Shaping a nanobody against a sigma-70-like protein

The surface in question lies on a sigma-70-like protein from Paracoccus, and takes in several helical stretches, a strand and some short loops. Charged, polar and oily side chains all appear on it. The sequence used here may be just one domain of the protein.

The target sequence: MTEQAPLHKFQITVETATGCVTHVVRAATKQAAMERALRPYPGALVVRVDHLSEVADAPKIVRLRPADRARREMIGILRGRGYSLADIAEALNISVERALTLLEAA

The binder is a 117-residue nanobody, which starts as: QVQLVESGGGLVQAGGSLRLSCAASGITSRIDVLAWYRQDPGKQRALVARILEGNVTKYDDSVKGRFTISRDNAKNTVHLQMNSLKPEDTAVYYCNARIVLYGLDYWGQGTQVTVSS

Folding the sequences together gives this model.
């Protein structure tokens, strides 16, 4: 179920084994922002969260056709496995801009 | 730790050129979008140019033909070649890096560009 809550910008500082890293993350909630900021750093801890702004225009939720939704899911899986957006676009025979647009629609 | 460090800003006469550079360090994932934004006092940051992995670019209409964005994926570095500068190009320019899958959005501290008449 996709919820159309407004997005907010958060600045999140994460303590990793090599020091603190600060991210700006767009998310509907503070908790979601923290989870996204932690994802690249297993075992890290959030040490600071600053709410920067509400996004004045909520990102448009693009209603994808079933074929585009399946393609978006595949793009996300491949990106999560470390493939570049360019390589994914080539493998799927679509433009890099198209692949980015589909990935952003999540 | 992630850092985006801008360089190359400064004072230049109208009609001159500057080359902005931004080096990204501490990012272990591939960067989907690298961009330059500008900010005028009291306004929100506005996109000047962006470049995707695969060297696909987009420019604000006001800079097309004068500015060129490029990236070096091996060094995680993005450049903005600014030619035929005008006084209205005066602003603080910010480097931006995005990793879309994780919703991550990194910003540099900005570099001042001043174009005098």
């Amino acid at each position: 179920m996709t919820e159309q809550a407004p997005l907010h910008k958060f600045q999140i500082t994460v303590e990793t084994a090599t020091g603190c890293v600060t991210h700006v993350v767009r998310a509907a909630t503070k908790q979601a922002a923290m989870e996204r900021a932690l994802r690249p750093y297993p075992g890290a801890l959030v040490v600071r969260v600053d709410h920067l702004s509400e996004v004045a225009d909520a990102p448009k939720i693009v209603r994808l056709r079933p074929a585009d939704r399946a393609r978006r899911e595949m793009i996300g899986i491949l990106r999560g496995r470390g493939y570049s957006l360019a390589d994914i676009a080539e493998a799927l025979n679509i433009s890099v801009e198209r692949a980015l647009t589909l990935l952003e629609a999540a | 730790q992630v850092q985006l460090v801008e360089s190359g800003g400064g004072l230049v006469q109208a009609g001159g050129s500057l080359r902005l550079s931004c080096a990204a360090s501490g990012i272990t994932s591939r960067i989907d979008v690298l961009a330059w934004y500008r900010q005028d006092p009291g306004k929100q940051r506005a996109l000047v140019a962006r470049i995707l992995e695969g060297n696909v670019t987009k420019y604000d209409d006001s800079v097309k033909g004068r500015f060129t964005i490029s990236r070096d994926n091996a060094k995680n570095t993005v450049h903005l070649q600014m030619n035929s500068l005008k006084p209205e190009d005066t602003a603080v320019y910010y480097c931006n890096a995005r990793i879309v899958l994780y919703g991550l959005d990194y910003w540099g501290q900005g570099t001042q560009v001043t174009v005098s008449s």

All structures and binding effects here are computed, so none should be taken as a laboratory result. Numbering runs straight along each chain, without an antibody scheme, and CDR1, CDR2 and CDR3 are the binder's variable loops. Every replacement is in the binder. Each round modifies the running best and is compared with it, and only improvements are kept. At the outset, the running best is the starting design, which has no reliable modelled position on the target.

With L52→G in CDR2, is the binder predicted to become less sticky toward the target? Yes, less sticky. Glycine removes an oily side chain and loosens the backbone, but neither version docks convincingly, so no particular contact can be blamed.

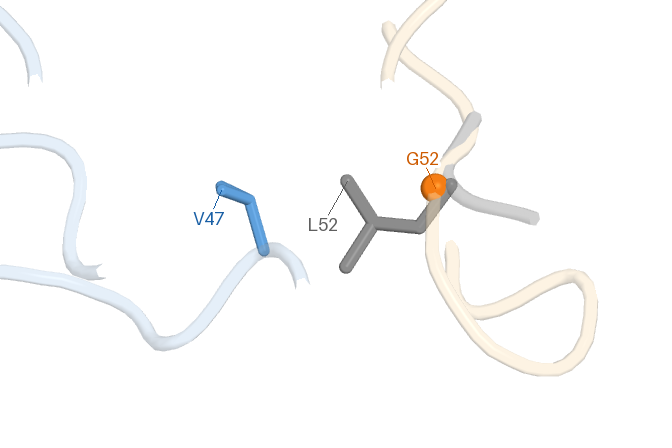
L52→G near target V47, with the old binder laid onto the new pose; in close-ups the old side chain is gray, the new one orange and target residues blue. Throughout, dashed lines are the polar contacts of just the one model drawn; the description keeps to bonds found in a majority of the models.

Is predicted binding stronger or weaker with G103→T in CDR3? Neither; it is about equal. Threonine adds a small branched side chain where there was none, and the binder's placement remains uncertain. The starting design stays.

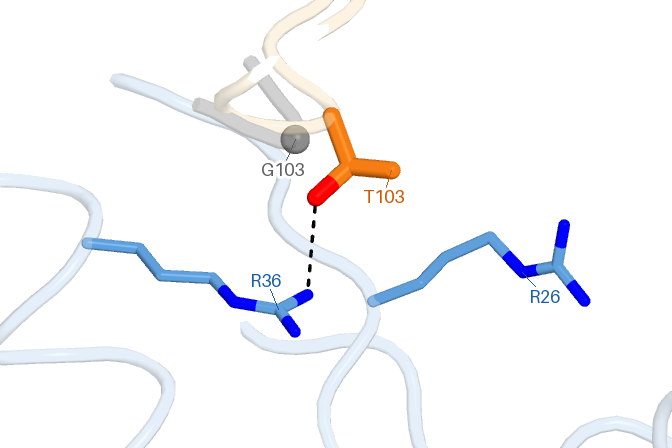
G103→T with target R26 and R36.

Does pairing L52→G with G54→D in CDR2 give tighter modelled binding than the running best? No, binding is weaker. The added negative charge does not rescue the loss of leucine, and there is no dependable pose to interpret.

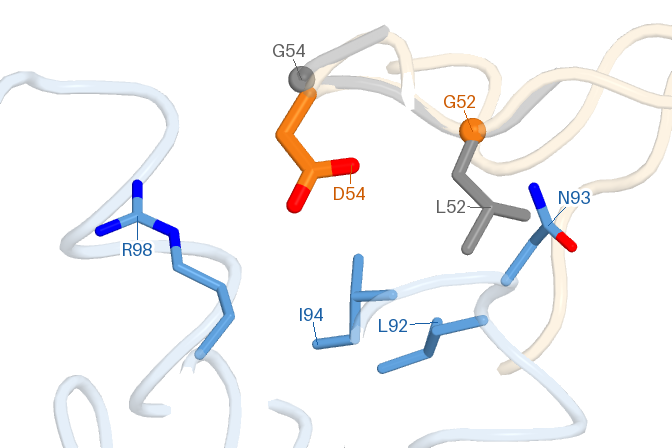
L52→G and G54→D with target L92, N93, I94 and R98, the old binder laid onto the new pose.

Do R30→L in CDR1 and L101→G in CDR3 make the binder less sticky in the model? Yes, they do. One loop loses a positive charge and the other an oily side chain. With the docking unresolved, either could be responsible.

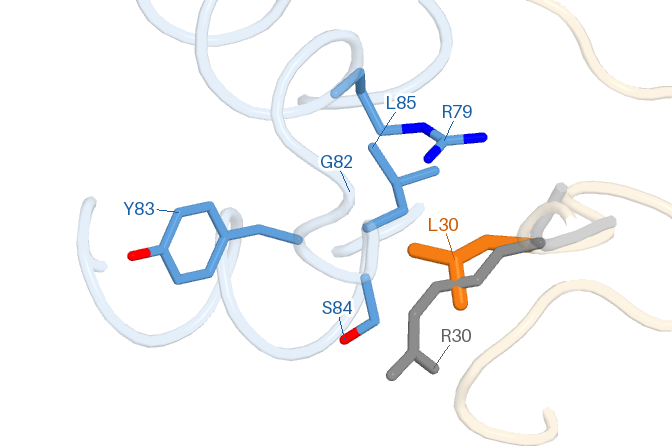
R30→L with target R79, Y83, S84 and L85.

Which word fits the predicted binding after G54→S, L101→K and G103→F, stronger or weaker? Weaker. CDR2 gains a hydroxyl, while CDR3 gains a positive charge and an aromatic ring. The binder still finds no clear seat, leaving the cause open.

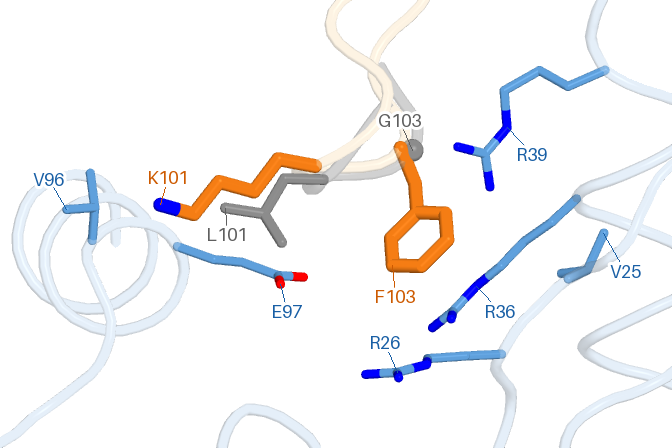
G103→F and L101→K with target R26, R36, R39, V96 and E97, the old binder laid onto the new pose.

Is a variant with D32→S in CDR1 and Y106→F in CDR3 expected to bind more tightly than the running best? No, more weakly. It gives up a negative charge and a ring hydroxyl, though no trustworthy contacts show which matters.

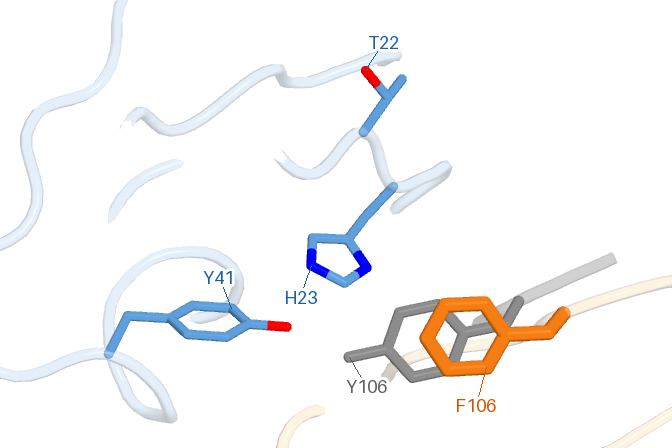
Y106→F with target T22, H23 and Y41.

With E53→D in CDR2 and V100→A in CDR3, is the binder predicted to be less sticky? No, it becomes stickier, and this is the new running best. Both side chains get smaller, and a credible pose appears where there was none. Binder D53 hydrogen-bonds to target S84 and to the backbone of L85 and A86, while binder A100 rests against target L103 and E104.

Aspartate is well suited to accepting hydrogen bonds from the exposed backbone at the start of a helix, which may be its role here. Alanine may allow a closer approach than valine. Since they arrive together, neither can claim the gain alone.

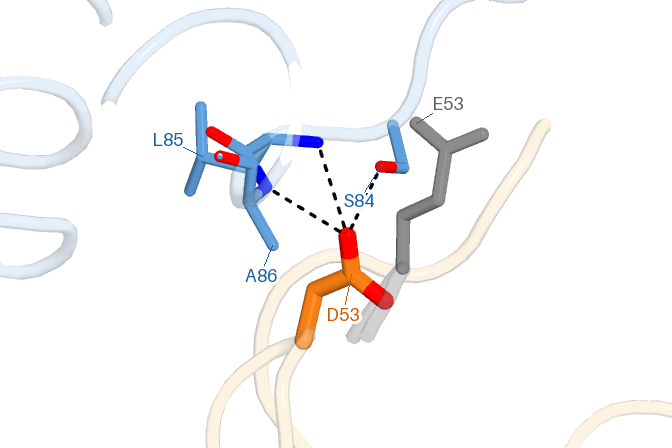
E53→D with target S84, L85 and A86.

Does modelled binding come out stronger or weaker with D32→E, L52→W and G103→S? Much weaker, and the pose is no longer reliable. In the running best, binder D32 forms a salt bridge with target R79, binder L52 lies against target V96, E97 and L100, and G103 only grazes target R26 and R36. Glutamate keeps the charge but reaches farther, and tryptophan is far bulkier than leucine. Either could spoil a close fit, and serine cannot be cleared.

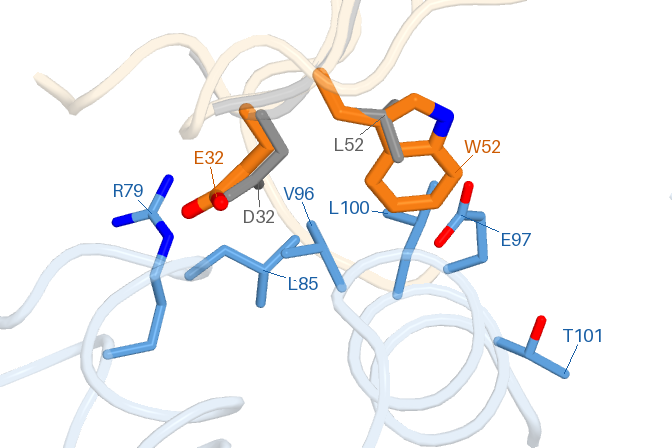
L52→W and D32→E with target R79, V96, E97 and L100, the variant laid onto the earlier design's pose.

Do R30→I and D105→E tighten predicted binding relative to the running best? No, it is essentially unchanged, so neither is kept. Like the arginine, binder I30 touches target R79 and S84 and hydrogen-bonds to R79 through its backbone, which any of several side chains could support. In CDR3, E105 preserves the salt bridge to target R26 and adds a backbone-to-backbone hydrogen bond with V24. Binder Y102 also picks up target P40, but these additions bring no net benefit.

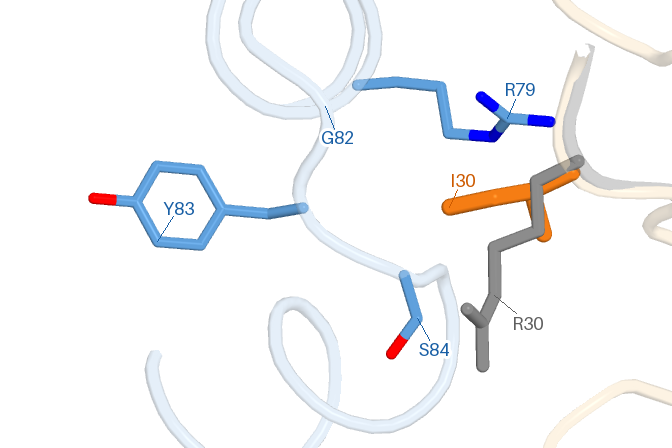
R30→I with target R79, G82, Y83 and S84, the old binder laid onto the new pose.

Does L101→Q alone leave the binder less sticky in the prediction? Yes, less sticky. The leucine sits against target G76 and R79. Glutamine hydrogen-bonds to the G76 backbone and touches R79 and L103, while binder D105 gains packing against target R26. These contacts do not explain the decline, a reminder that a new hydrogen bond need not pay for itself.

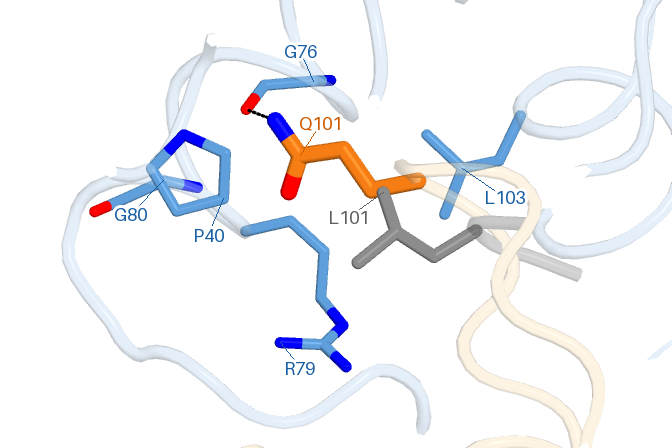
L101→Q with target P40, G76, R79, G80 and L103.

Stronger or weaker: what is the computed binding when S29→K in CDR1 joins L101→Q? Weaker. Binder S29 has no lasting contact to lose, whereas L101 has its place against target G76 and R79. The variant cannot be placed with confidence. Since the glutamine already does worse alone, this says little about lysine itself.

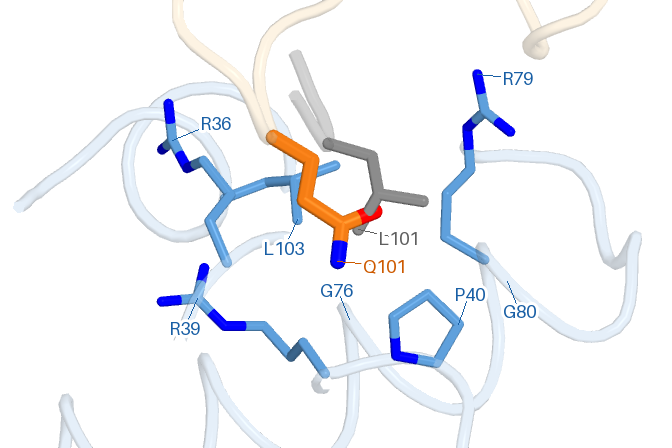
L101→Q with target R39, P40, G76, R79 and L103, the variant laid onto the earlier design's pose.

With R30→G, A100→V and Y102→R, does the modelled binder hold on more tightly than the running best? No, its hold is weaker and its position becomes uncertain. Binder R30 had touched target R79 and S84, and A100 had met L103 and E104. Binder Y102 had hydrogen-bonded to target H23, leaned on H23 and V25, and paired backbones with R26. Arginine at 102 might be repelled by the target's nearby arginines, but the returning valine or the flexible glycine could also be at fault.

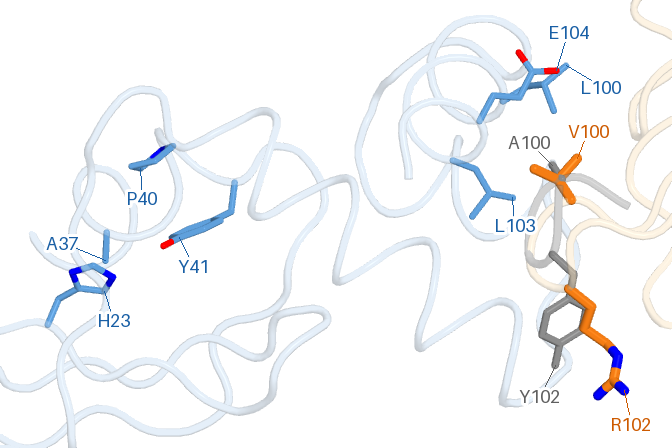
A100→V and Y102→R with target H23, P40, Y41, L103 and E104.

Is R30→S predicted to make the binder less sticky? No, it is about equally sticky, and R30 stays. Serine keeps the backbone hydrogen bond to target R79 and the contact with S84, and adds a side-chain hydrogen bond to R79. Elsewhere, binder D32 gains target L85 while binder V56 loses V96. Arginine, isoleucine and serine all serve here, suggesting that the backbone matters more than the side chain.

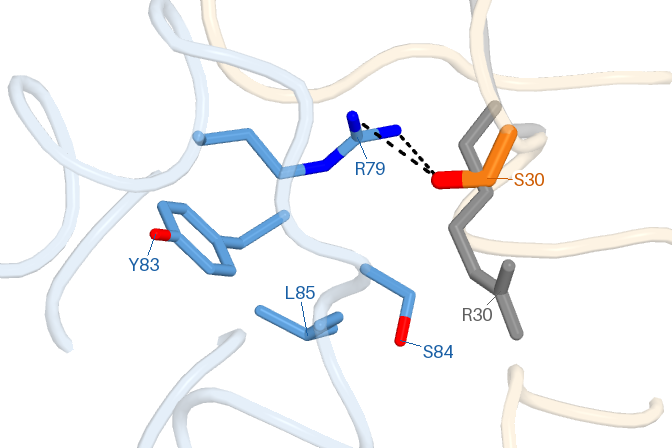
R30→S with target R79, Y83, S84 and L85, the old binder laid onto the new pose.

Is expected binding stronger or weaker with D32→E and Y102→R together? Far weaker, with no convincing pose left. The replacements disturb both the binder's salt bridge to target R79 and its aromatic contact with the strand around H23 and V25. Each has appeared in an earlier losing combination, which casts suspicion on both without separating them.

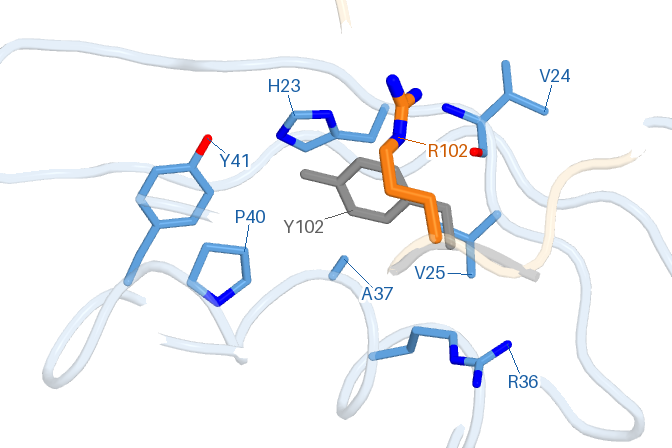
Y102→R with target H23, V24, V25, R36 and P40, the variant laid onto the earlier design's pose.

Does the L101→I variant bind more tightly than the running best in the model? No, it binds more weakly. Isoleucine keeps the contact with target R79 but trades G76 for L103. It is about as large and oily as leucine and branches closer to the backbone, so shape seems to matter here.

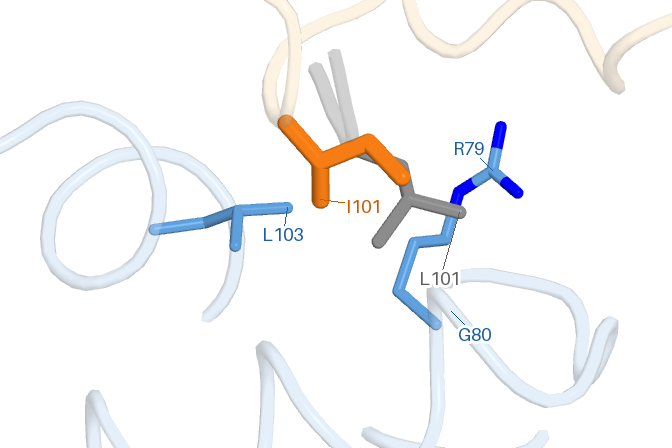
L101→I with target R79, G80 and L103, the old binder laid onto the new pose.

With L101→Q, Y102→F and Y106→S, all in CDR3, does predicted stickiness fall? No, it rises, and all three enter the running best. Binder Q101 exchanges leucine's packing on target G76 and R79 for a hydrogen bond to the G76 backbone and contact with L103. F102 leaves the tyrosine's partners, H23, V25 and R26, to lie against target R39 and P40. Binder S106, where tyrosine had no consistent partner, hydrogen-bonds to target H23 and the T22 backbone.

Their neighbours shift too. Binder L104 now meets target R36 and A37, and the backbone of binder D105 hydrogen-bonds to target H23. The loop appears to have resettled as a unit, with a ring against proline and a small polar group against the strand. Glutamine did worse alone, so either its value depends on its company or the other replacements outweigh its cost.

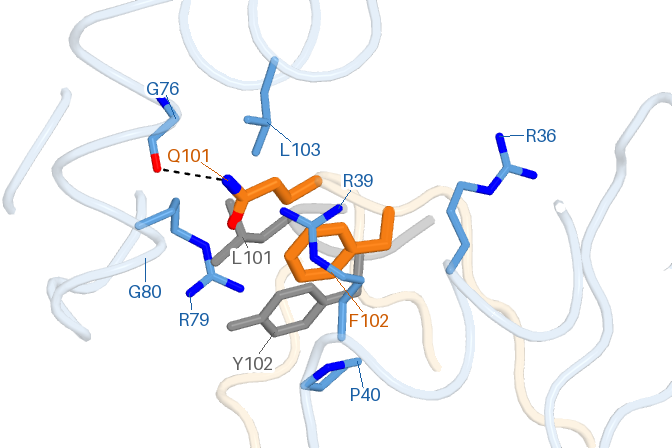
Y102→F and L101→Q with target R39, P40, G76, R79 and L103, the old binder laid onto the new pose.

On this background, does S29→K make computed binding stronger or weaker? Stronger, and it joins the running best. The serine only brushes target P40, whereas binder K29 hydrogen-bonds through its backbone to target R79. The backbone of binder I31 now does likewise, and Q101 packs against target G76, although binder R30 loses S84. No salt bridge appears for the lysine, so the benefit probably comes from how CDR1 sits. Its earlier pairing with Q101 lacked F102 and S106, which suggests that it depends on context.

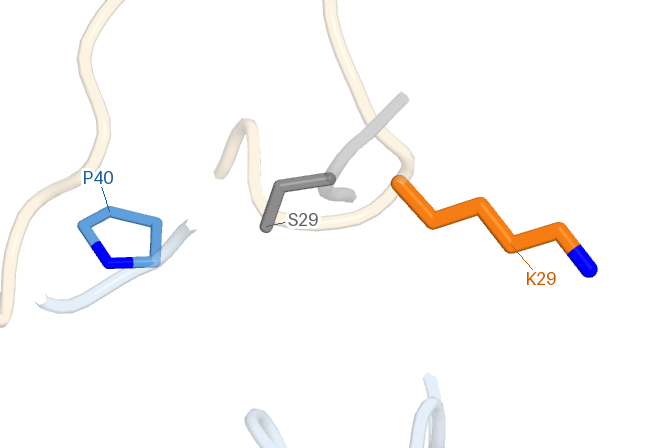
S29→K with target P40.

Are D53→L and D105→Q predicted to give tighter binding than the running best? No, binding is far weaker and the docking loses its certainty. Binder D53 had touched target A86 and hydrogen-bonded to S84 and the backbone of L85 and A86, bonds that a leucine side chain cannot make. Binder D105 had paired backbones with target V24, which glutamine could in principle still do. That makes position 53 the likelier cause, though it is not tested alone.

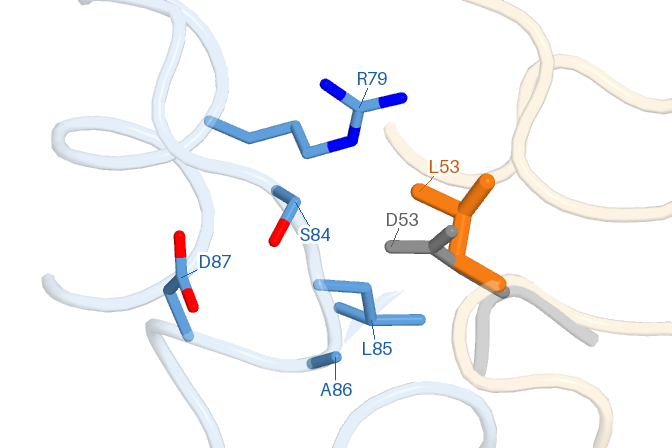
D53→L with target R79, S84, L85, A86 and D87.

The best design overall carries S29→K, E53→D, V100→A, L101→Q, Y102→F and Y106→S. It is predicted to bind far better than the start, with a confidently modelled interface.

Its sequence: QVQLVESGGGLVQAGGSLRLSCAASGITKRIDVLAWYRQDPGKQRALVARILDGNVTKYDDSVKGRFTISRDNAKNTVHLQMNSLKPEDTAVYYCNARIAQFGLDSWGQGTQVTVSS

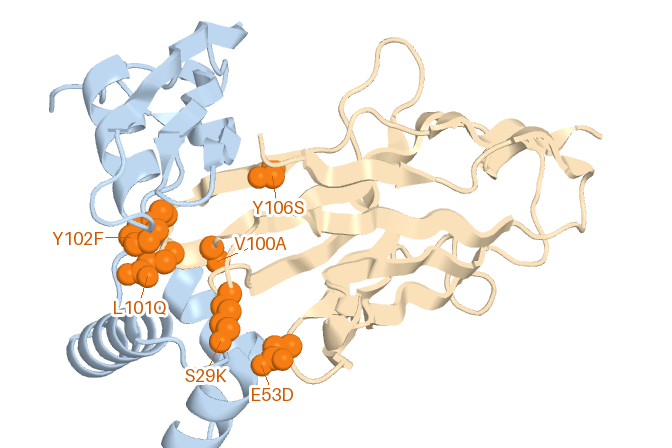
The whole final complex, with the target pale blue, the binder pale orange and side chains that differ from the start as orange spheres.

For this target, the predictions favor a CDR1 that presents the backbone of positions 29 to 31 to target R79, with aspartate at 32 supplying a salt bridge. Lysine helps at 29 alongside the revised CDR3, and position 30 tolerates varied side chains. In CDR2, they favor a short hydrogen-bond acceptor, aspartate, at 53 facing target S84 to A86, and leucine at 52 against V96, E97 and L100. Binder R50 and R98 pair with target E97 and E104 in the model, though neither was varied.

In CDR3, the favored arrangement has a small alanine at 100 against target L103 and E104, and Q101, F102 and S106 taken as a set. That puts glutamine by target G76, an aromatic ring on R39 and P40, and a small hydroxyl by T22 and H23. Between them, binder L104 packs across strand and helix, and the D105 backbone pairs with target V24.

The predictions argue against glycine at 52, and against glutamine or isoleucine at 101 as a lone replacement. Glutamate at 32, tryptophan at 52, leucine at 53 and arginine at 102 also look best avoided, with the caution that each was seen only in combination with other changes.